# Shaping an antibody to fit a bacterial flagellar protein

The starting design is an antibody Fv, a heavy and a light variable domain, set against a flagellar protein from Bacillota. All structures and binding effects here are computed, and none has been checked by experiment.

Target: MQRGICQLCENFFIKKFKTQSLCDKCQNEYDIVKKYIFKNRQASIMDIYLETGVPIKSIKHFINEGKIEFMEEKSQ

Starting design: VH: QVKLVESGGGVVQPGRSLRLSCEASGFPFPISSLHWVRQAPGKGLEWVAVINVIQDKEYYADSVKGRFTISRDNSKNTVFMQMDSLRAEDTAVYYCHRIQSGGGKIFFYWGQGTLVTVSS VL: DIQMTQSPSTLSASVGDRVTITCRASQFVDNLVAWYQQKPGKAPKLLIYKASNLESGVPSRFSGSGSETHFTLTISSLQPDDVATYYCQEFYNPLITFGQGTKVEIK

Numbering runs sequentially along each chain. Antibody residues are marked heavy or light, and the residues they contact belong to the target.

The Fv sits on a mostly helical surface. In CDR-H1, heavy I31 lies against Y36, K39 and N40, while heavy S33 hydrogen-bonds to E51. In CDR-H2, heavy N52, I54 and Q55 cover I32, K35, Y36 and T52. CDR-H3 supplies a salt bridge from heavy R98 to E51, and heavy I99, S101 and I106 meet M46, D47 and L50. Light L32 rests on Y49, and light F91 on L50.

Each round mutates the incumbent, the best design so far, and is judged against it.

## Round 1: light F91I

Light F91, in CDR-L3, lays its ring on L50. What happens with the smaller, branched isoleucine?

The result is a predicted gain, and this variant becomes the incumbent. Light I91 leaves L50, and both it and light Y92 form backbone hydrogen bonds to Y49. Light Y92 also reaches I56, while light L32 moves from Y49 to M46, which heavy I106 releases. The benefit probably comes from this resettling of the light loops more than from any contact of the isoleucine side chain.

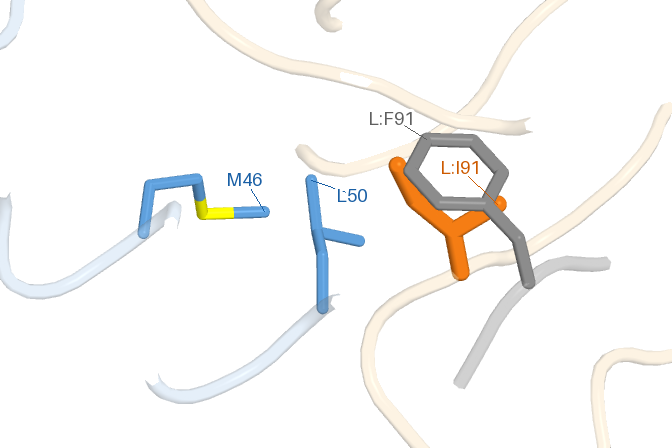
Light F91I with target M46 and L50, showing the old side chain in gray, the new one in orange and target residues in blue. Here and below, any dashes link polar atoms that lie close in one sampled model; a bond that most other predictions lack is treated as absent in the text.

## Round 2: light P94E

Light P94 rests against Y49 and G53. How does a flexible, charged glutamate compare?

Predicted binding is about the same, so proline stays. Light E94 trades those contacts for a backbone hydrogen bond to Y49. Heavy S32 and N52 gain bonds to E51 as heavy I31 lets go of Y36 and N40, and the exchanges may cancel.

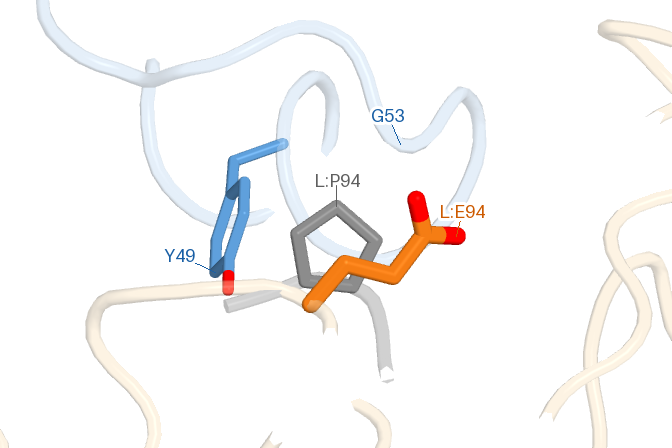
Light P94E beside target Y49 and G53.

## Round 3: heavy Q55I

Heavy Q55 touches I32 and hydrogen-bonds to the backbone of T52. What does a purely hydrophobic side chain do here?

It brings a large predicted loss and is dropped. Heavy I55 contacts I32 and K35, but the bond to T52 is gone, and heavy I31 slips off Y36. Isoleucine has no side-chain donor, so it likely leaves the T52 backbone without a useful partner.

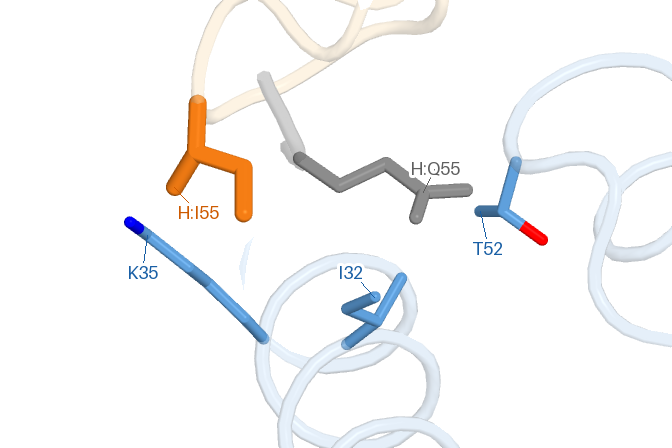
Heavy Q55I with target I32, K35 and T52.

## Round 4: heavy S33T and heavy S101R

Heavy S33 hydrogen-bonds to E51 and the L50 backbone, while heavy S101 touches M46 and bonds to D47. How do threonine and arginine fare in their places?

Together they cause a large predicted loss, and both serines stay. The variant cannot be placed reliably on the target, so its contacts are unknown. Arginine might pair with D47 but needs far more room than serine, and threonine adds a branch beside the backbone. Crowding is plausible, though neither mutation can be singled out.

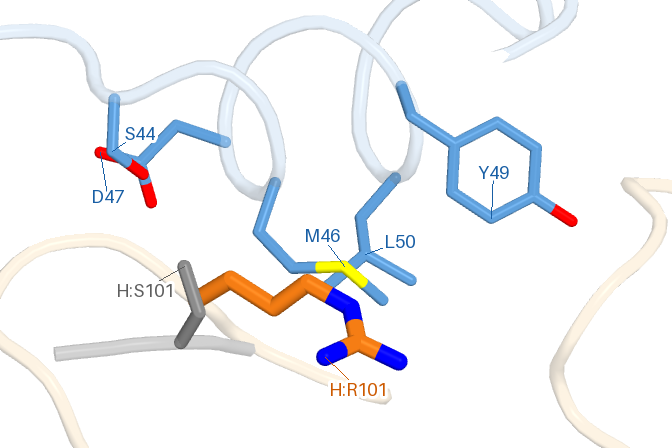
Heavy S101R, laid onto the earlier design's pose, with target S44, M46, D47, Y49 and L50.

## Round 5: heavy G104F

Heavy G104, in CDR-H3, only grazes S75 near the target's C-terminus. What comes of adding an aromatic ring?

The prediction hardly moves, and glycine is kept. Heavy F104 finds no lasting partner, although heavy S101 lies closer against D47. The ring seems to have no surface to settle on.

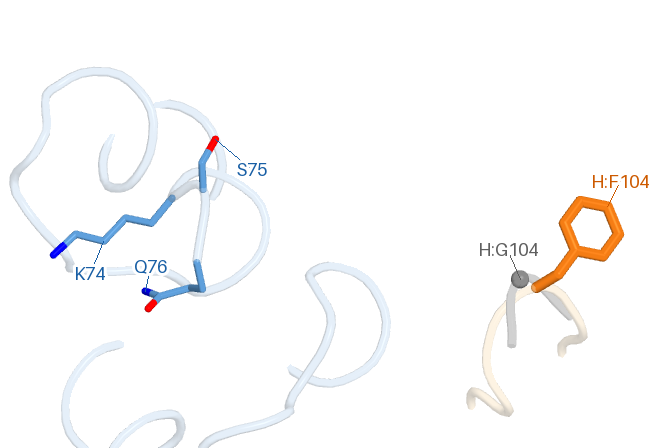
Heavy G104F with target K74, S75 and Q76.

## Round 6: light L32Y and light I91Y

Light L32 touches M46, and light I91 bonds through its backbone to Y49. What if both become tyrosine?

A large predicted loss rules the pair out. Both rings contact M46, light Y32 also reaches I56, and the bond to Y49 survives. Heavy I31 loses Y36 and N40 while heavy S32 and N52 gain bonds to E51, but that same shift was harmless in round 2. The contacts do not explain the loss, though two rings beside M46 may be too crowded.

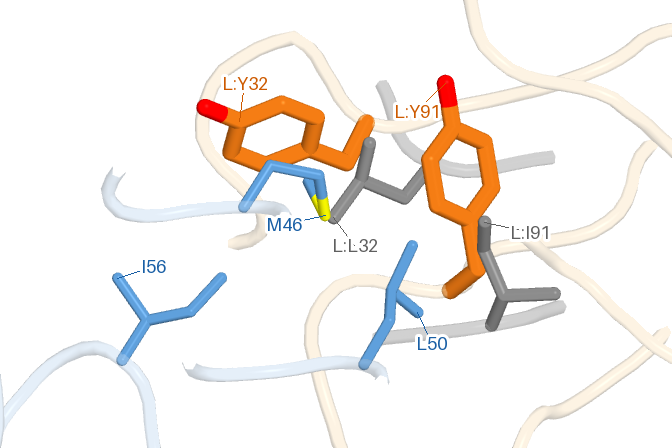
Light L32Y and light I91Y with target M46, L50 and I56.

## Round 7: heavy N52Y

Heavy N52 lies against E51 and T52 and hydrogen-bonds to the T52 backbone. How does a tyrosine compare?

Tyrosine earns a predicted gain and joins the incumbent. It gives up the hydrogen bond but spreads across E51, T52 and G53. Heavy I54 gains contact with T52 and a backbone bond to K35, and heavy S101 bonds to the D47 backbone, while heavy I31 and V53 lose some contacts. Glycine leaves the target's backbone exposed, which probably suits a flat ring.

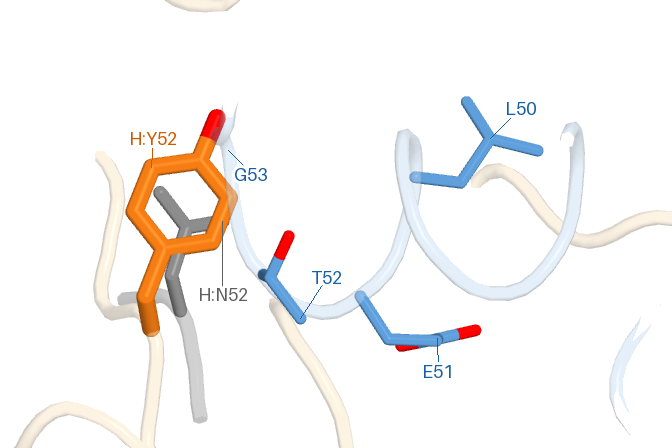
Heavy N52Y with target L50, E51, T52 and G53.

## Round 8: heavy I106P

Heavy I106 no longer has a regular partner on the target. Does putting a rigid proline here matter?

There is no clear predicted change, and isoleucine remains. Heavy P106 also stays off the target. Backbone bonds to K35 and D47 disappear elsewhere at no apparent cost, suggesting that they are dispensable.

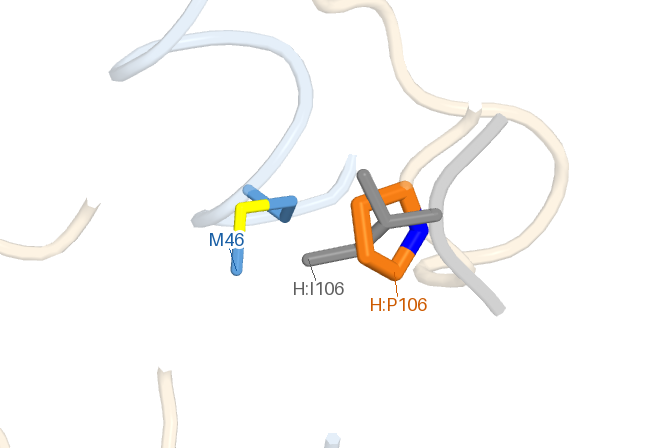
Heavy I106P with target M46.

## Round 9: heavy I99V

Heavy I99 makes a hydrophobic contact with L50. What is the effect of trimming one carbon?

The two come out level in predicted binding, leaving the incumbent in place. Heavy V99 still reaches L50, so either branched side chain appears sufficient.

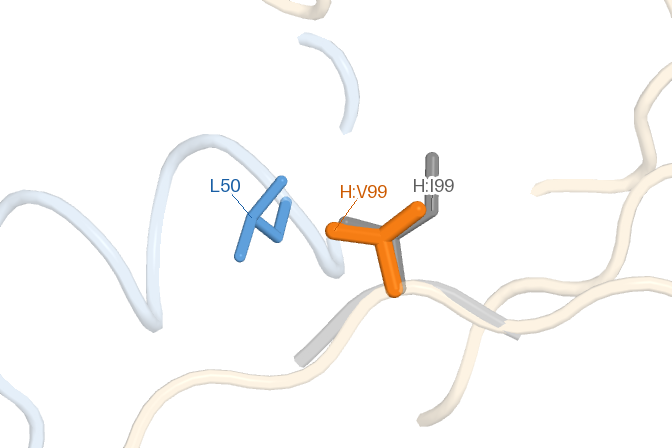
Heavy I99V beside target L50.

## Round 10: heavy I54V and light I91F

Heavy I54 touches K35, Y36 and T52, with a backbone bond to K35, and light I91 bonds to Y49. What follows from shortening the first and restoring phenylalanine at the second?

Neither a predicted gain nor a loss emerges, and the pair is set aside. Heavy V54 keeps only T52, and heavy I31 leaves Y36 and K39, while heavy Q55 gains a bond to the G53 backbone. Light F91 retains the backbone bond to Y49, so that bond does not require isoleucine.

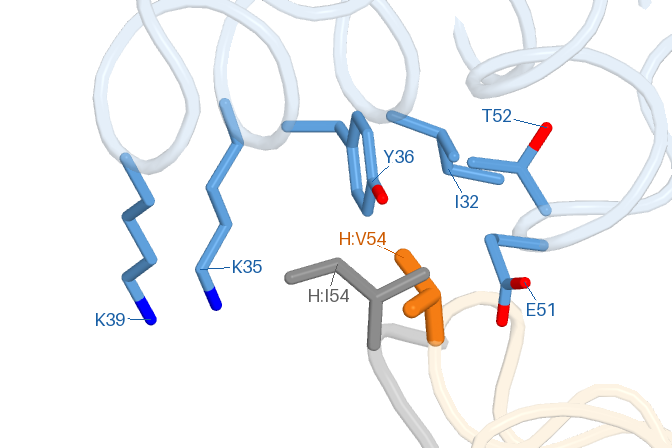
Heavy I54V with target I32, K35, Y36, K39, E51 and T52.

## Round 11: light Y92S

Light Y92 has a backbone bond to Y49 and touches I56. What happens when serine replaces the ring?

Predicted binding holds steady, and tyrosine stays. Light S92 loses I56 but keeps the bond to Y49, which suggests that this position works mainly through its backbone.

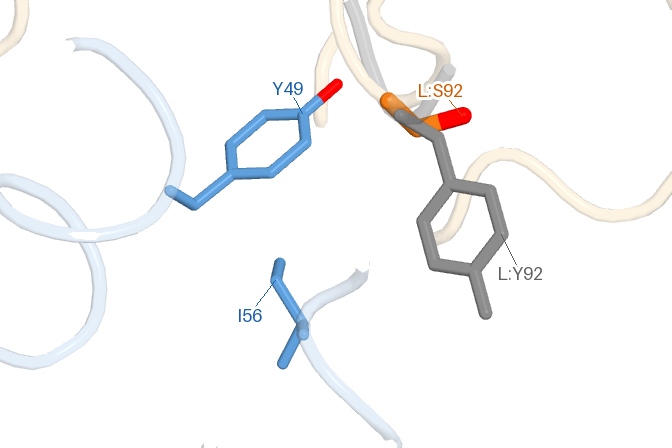
Light Y92S with target Y49 and I56.

## Round 12: heavy Q55R

Heavy Q55 still touches I32 and bonds to the T52 backbone. How does arginine do in that role?

It ties with glutamine in the prediction and is not adopted. Heavy R55 keeps both interactions and takes over contact with T52 from heavy I54. Set beside the isoleucine result, this points to a need for a long side chain that donates hydrogen bonds, whether charged or not.

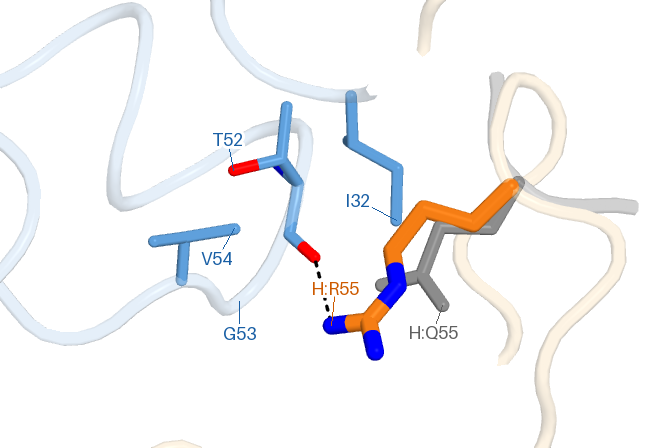
Heavy Q55R with target I32, T52, G53 and V54.

## Round 13: heavy G102N and light Y92F

Heavy G102 makes no consistent contact, while light Y92 meets Y49 and I56. What results from adding an amide to one and removing the hydroxyl from the other?

The incumbent stands, with little predicted difference. Heavy N102 only brushes D47, light F92 keeps the tyrosine's contacts, and heavy I106 returns to M46. Neither the amide nor the hydroxyl seems to have much to do.

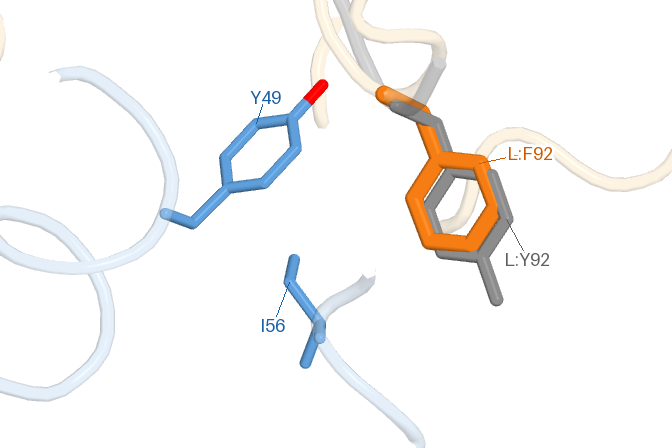
Light Y92F with target Y49 and I56.

## Round 14: heavy S33R

Heavy S33 hydrogen-bonds to E51 and the L50 backbone. What does a positive charge do beside that glutamate?

The predicted effect is neutral, so serine is retained. Heavy R33 forms a salt bridge with E51, lies against L50 and keeps the bond to its backbone. However, heavy Y52 loses E51, and heavy I31 loses Y36 and K39. Those losses may offset the bridge, or E51 may already be well served by heavy R98.

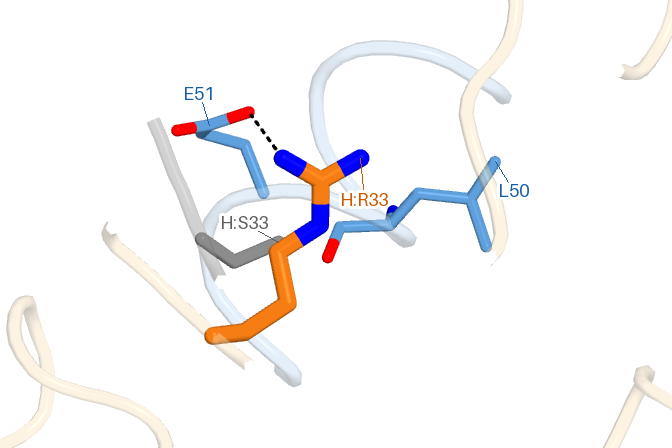
Heavy S33R with target L50 and E51.

## Round 15: heavy G102L

Heavy G102 remains without a firm partner. How does a hydrophobic leucine fare there?

Leucine leaves the prediction much as it was and is not kept. It just skims D47, and heavy I106 regains M46, while heavy S101 loses its bonds to D47 and heavy I54 its bond to K35. This position probably lies too far toward the rim to add much.

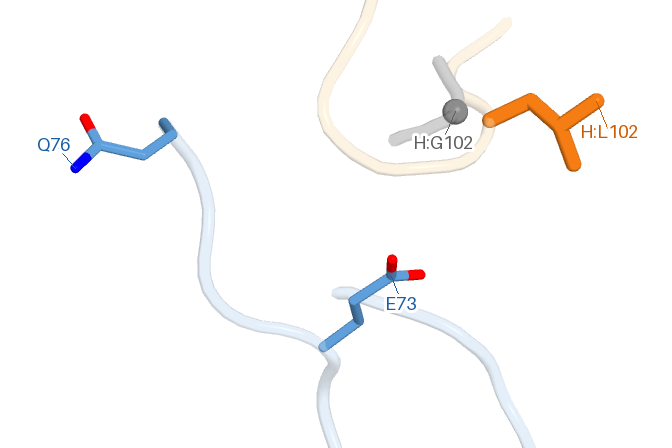
Heavy G102L with target E73 and Q76.

## Round 16: heavy S32K and heavy I54L

Heavy S32 makes only glancing contact with E51, and heavy I54 covers K35, Y36 and T52. What do lysine and leucine do together?

They give a predicted gain, and both enter the incumbent. Heavy K32 still only grazes E51, while heavy L54 keeps Y36 and T52 but leaves K35. Heavy Q55 adds a bond to the G53 backbone, heavy I31 leaves Y36 and K39, and heavy S33 loses its backbone bond to E51. Similar shifts brought nothing in round 10, so the contacts do not settle the cause. Lysine's charge near E51 or leucine's shape could help, but neither was tried alone.

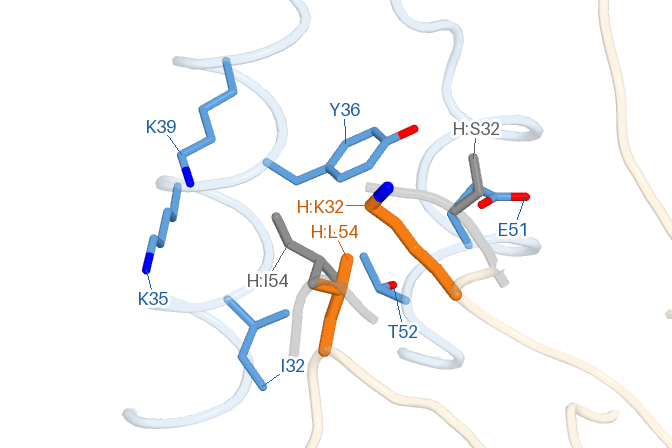
Heavy I54L and heavy S32K with target I32, K35, Y36, K39, E51 and T52.

## Round 17: heavy Y52F and heavy L54Y

Heavy Y52 now covers T52 and G53, and heavy L54 touches Y36 and T52. What if the first loses its hydroxyl and the second becomes aromatic?

The variant draws even in predicted binding and is passed over. Heavy F52 keeps the same contacts, consistent with the ring mattering more than the hydroxyl. Heavy Y54 adds K35, apparently to no advantage.

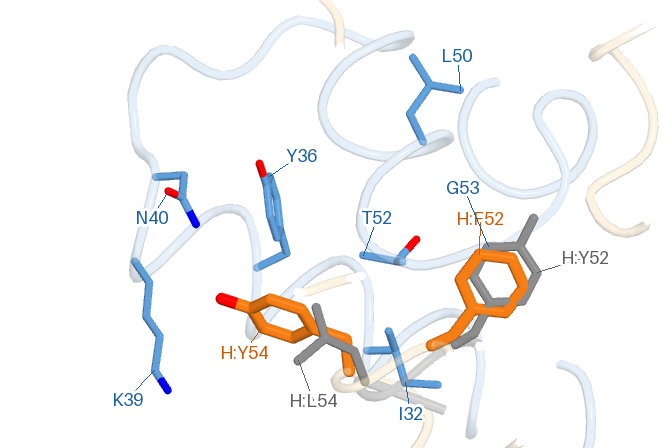
Heavy L54Y and heavy Y52F with target I32, Y36, K39, N40, L50, T52 and G53.

## Round 18: heavy S101T and light I91Y

Heavy S101 touches M46 and bonds to both the side chain and backbone of D47, while light I91 bonds to Y49. How do threonine and tyrosine compare?

No real predicted change follows, and the incumbent holds. Heavy T101 keeps M46 and the D47 side-chain bond but loses the backbone one. Light Y91 keeps Y49 and adds M46. Since it is tolerated here, the loss in round 6 may stem from light Y32 or from pairing the two rings.

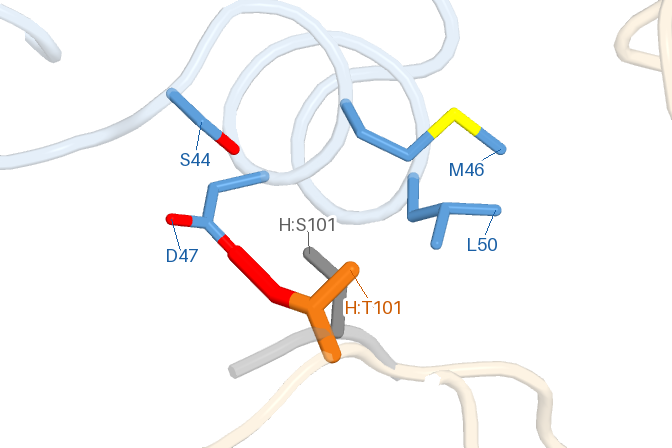
Heavy S101T with target S44, M46, D47 and L50.

## The final design and what the target wants

The best design is the one from round 16, carrying light F91I and heavy N52Y, S32K and I54L. It shows a large predicted gain over the start, and its interface is modeled with confidence.

Final design: VH: QVKLVESGGGVVQPGRSLRLSCEASGFPFPIKSLHWVRQAPGKGLEWVAVIYVLQDKEYYADSVKGRFTISRDNSKNTVFMQMDSLRAEDTAVYYCHRIQSGGGKIFFYWGQGTLVTVSS VL: DIQMTQSPSTLSASVGDRVTITCRASQFVDNLVAWYQQKPGKAPKLLIYKASNLESGVPSRFSGSGSETHFTLTISSLQPDDVATYYCQEIYNPLITFGQGTKVEIK

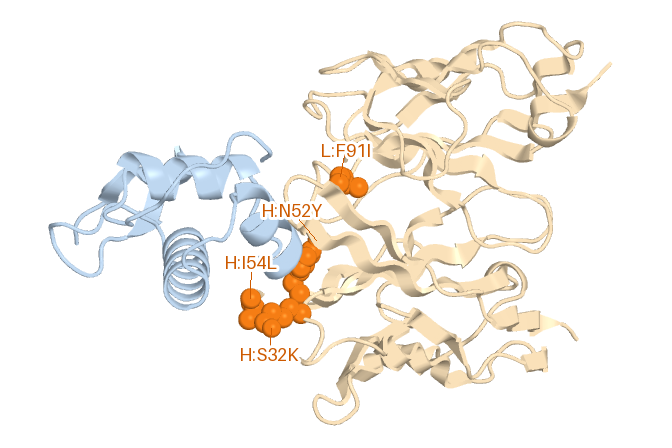
The whole final complex, with the target in pale blue, the binder in pale orange and side chains that differ from the start as orange spheres.

The predictions favor a binder centered on target M46 through G53, with support from I32 and Y36. They favor an aromatic ring at heavy 52 over T52 and G53, and a long hydrogen-bond donor at heavy 55 for the T52 backbone. Leucine at heavy 54 covers Y36 and T52 and is favored together with lysine at heavy 32.

Around the acidic residues, the modeled interface uses heavy R98, which was never varied, to pair with E51, and a small hydroxyl side chain at heavy 101 to meet D47. Serine or arginine at heavy 33 bonds to the L50 backbone. Modest hydrophobic side chains suit the nonpolar spots, with isoleucine or valine at heavy 99 on L50 and leucine at light 32 on M46. Light 91 to 93 hold Y49 through their backbones. Isoleucine is favored at light 91, although aromatic residues are tolerated there in later combinations.

The predictions argue against removing the donor at heavy 55, placing tyrosines at both light 32 and 91, and combining heavy S33T with S101R. The substitutions tried at heavy 102, 104 and 106, at the edge of the interface, offer no predicted benefit.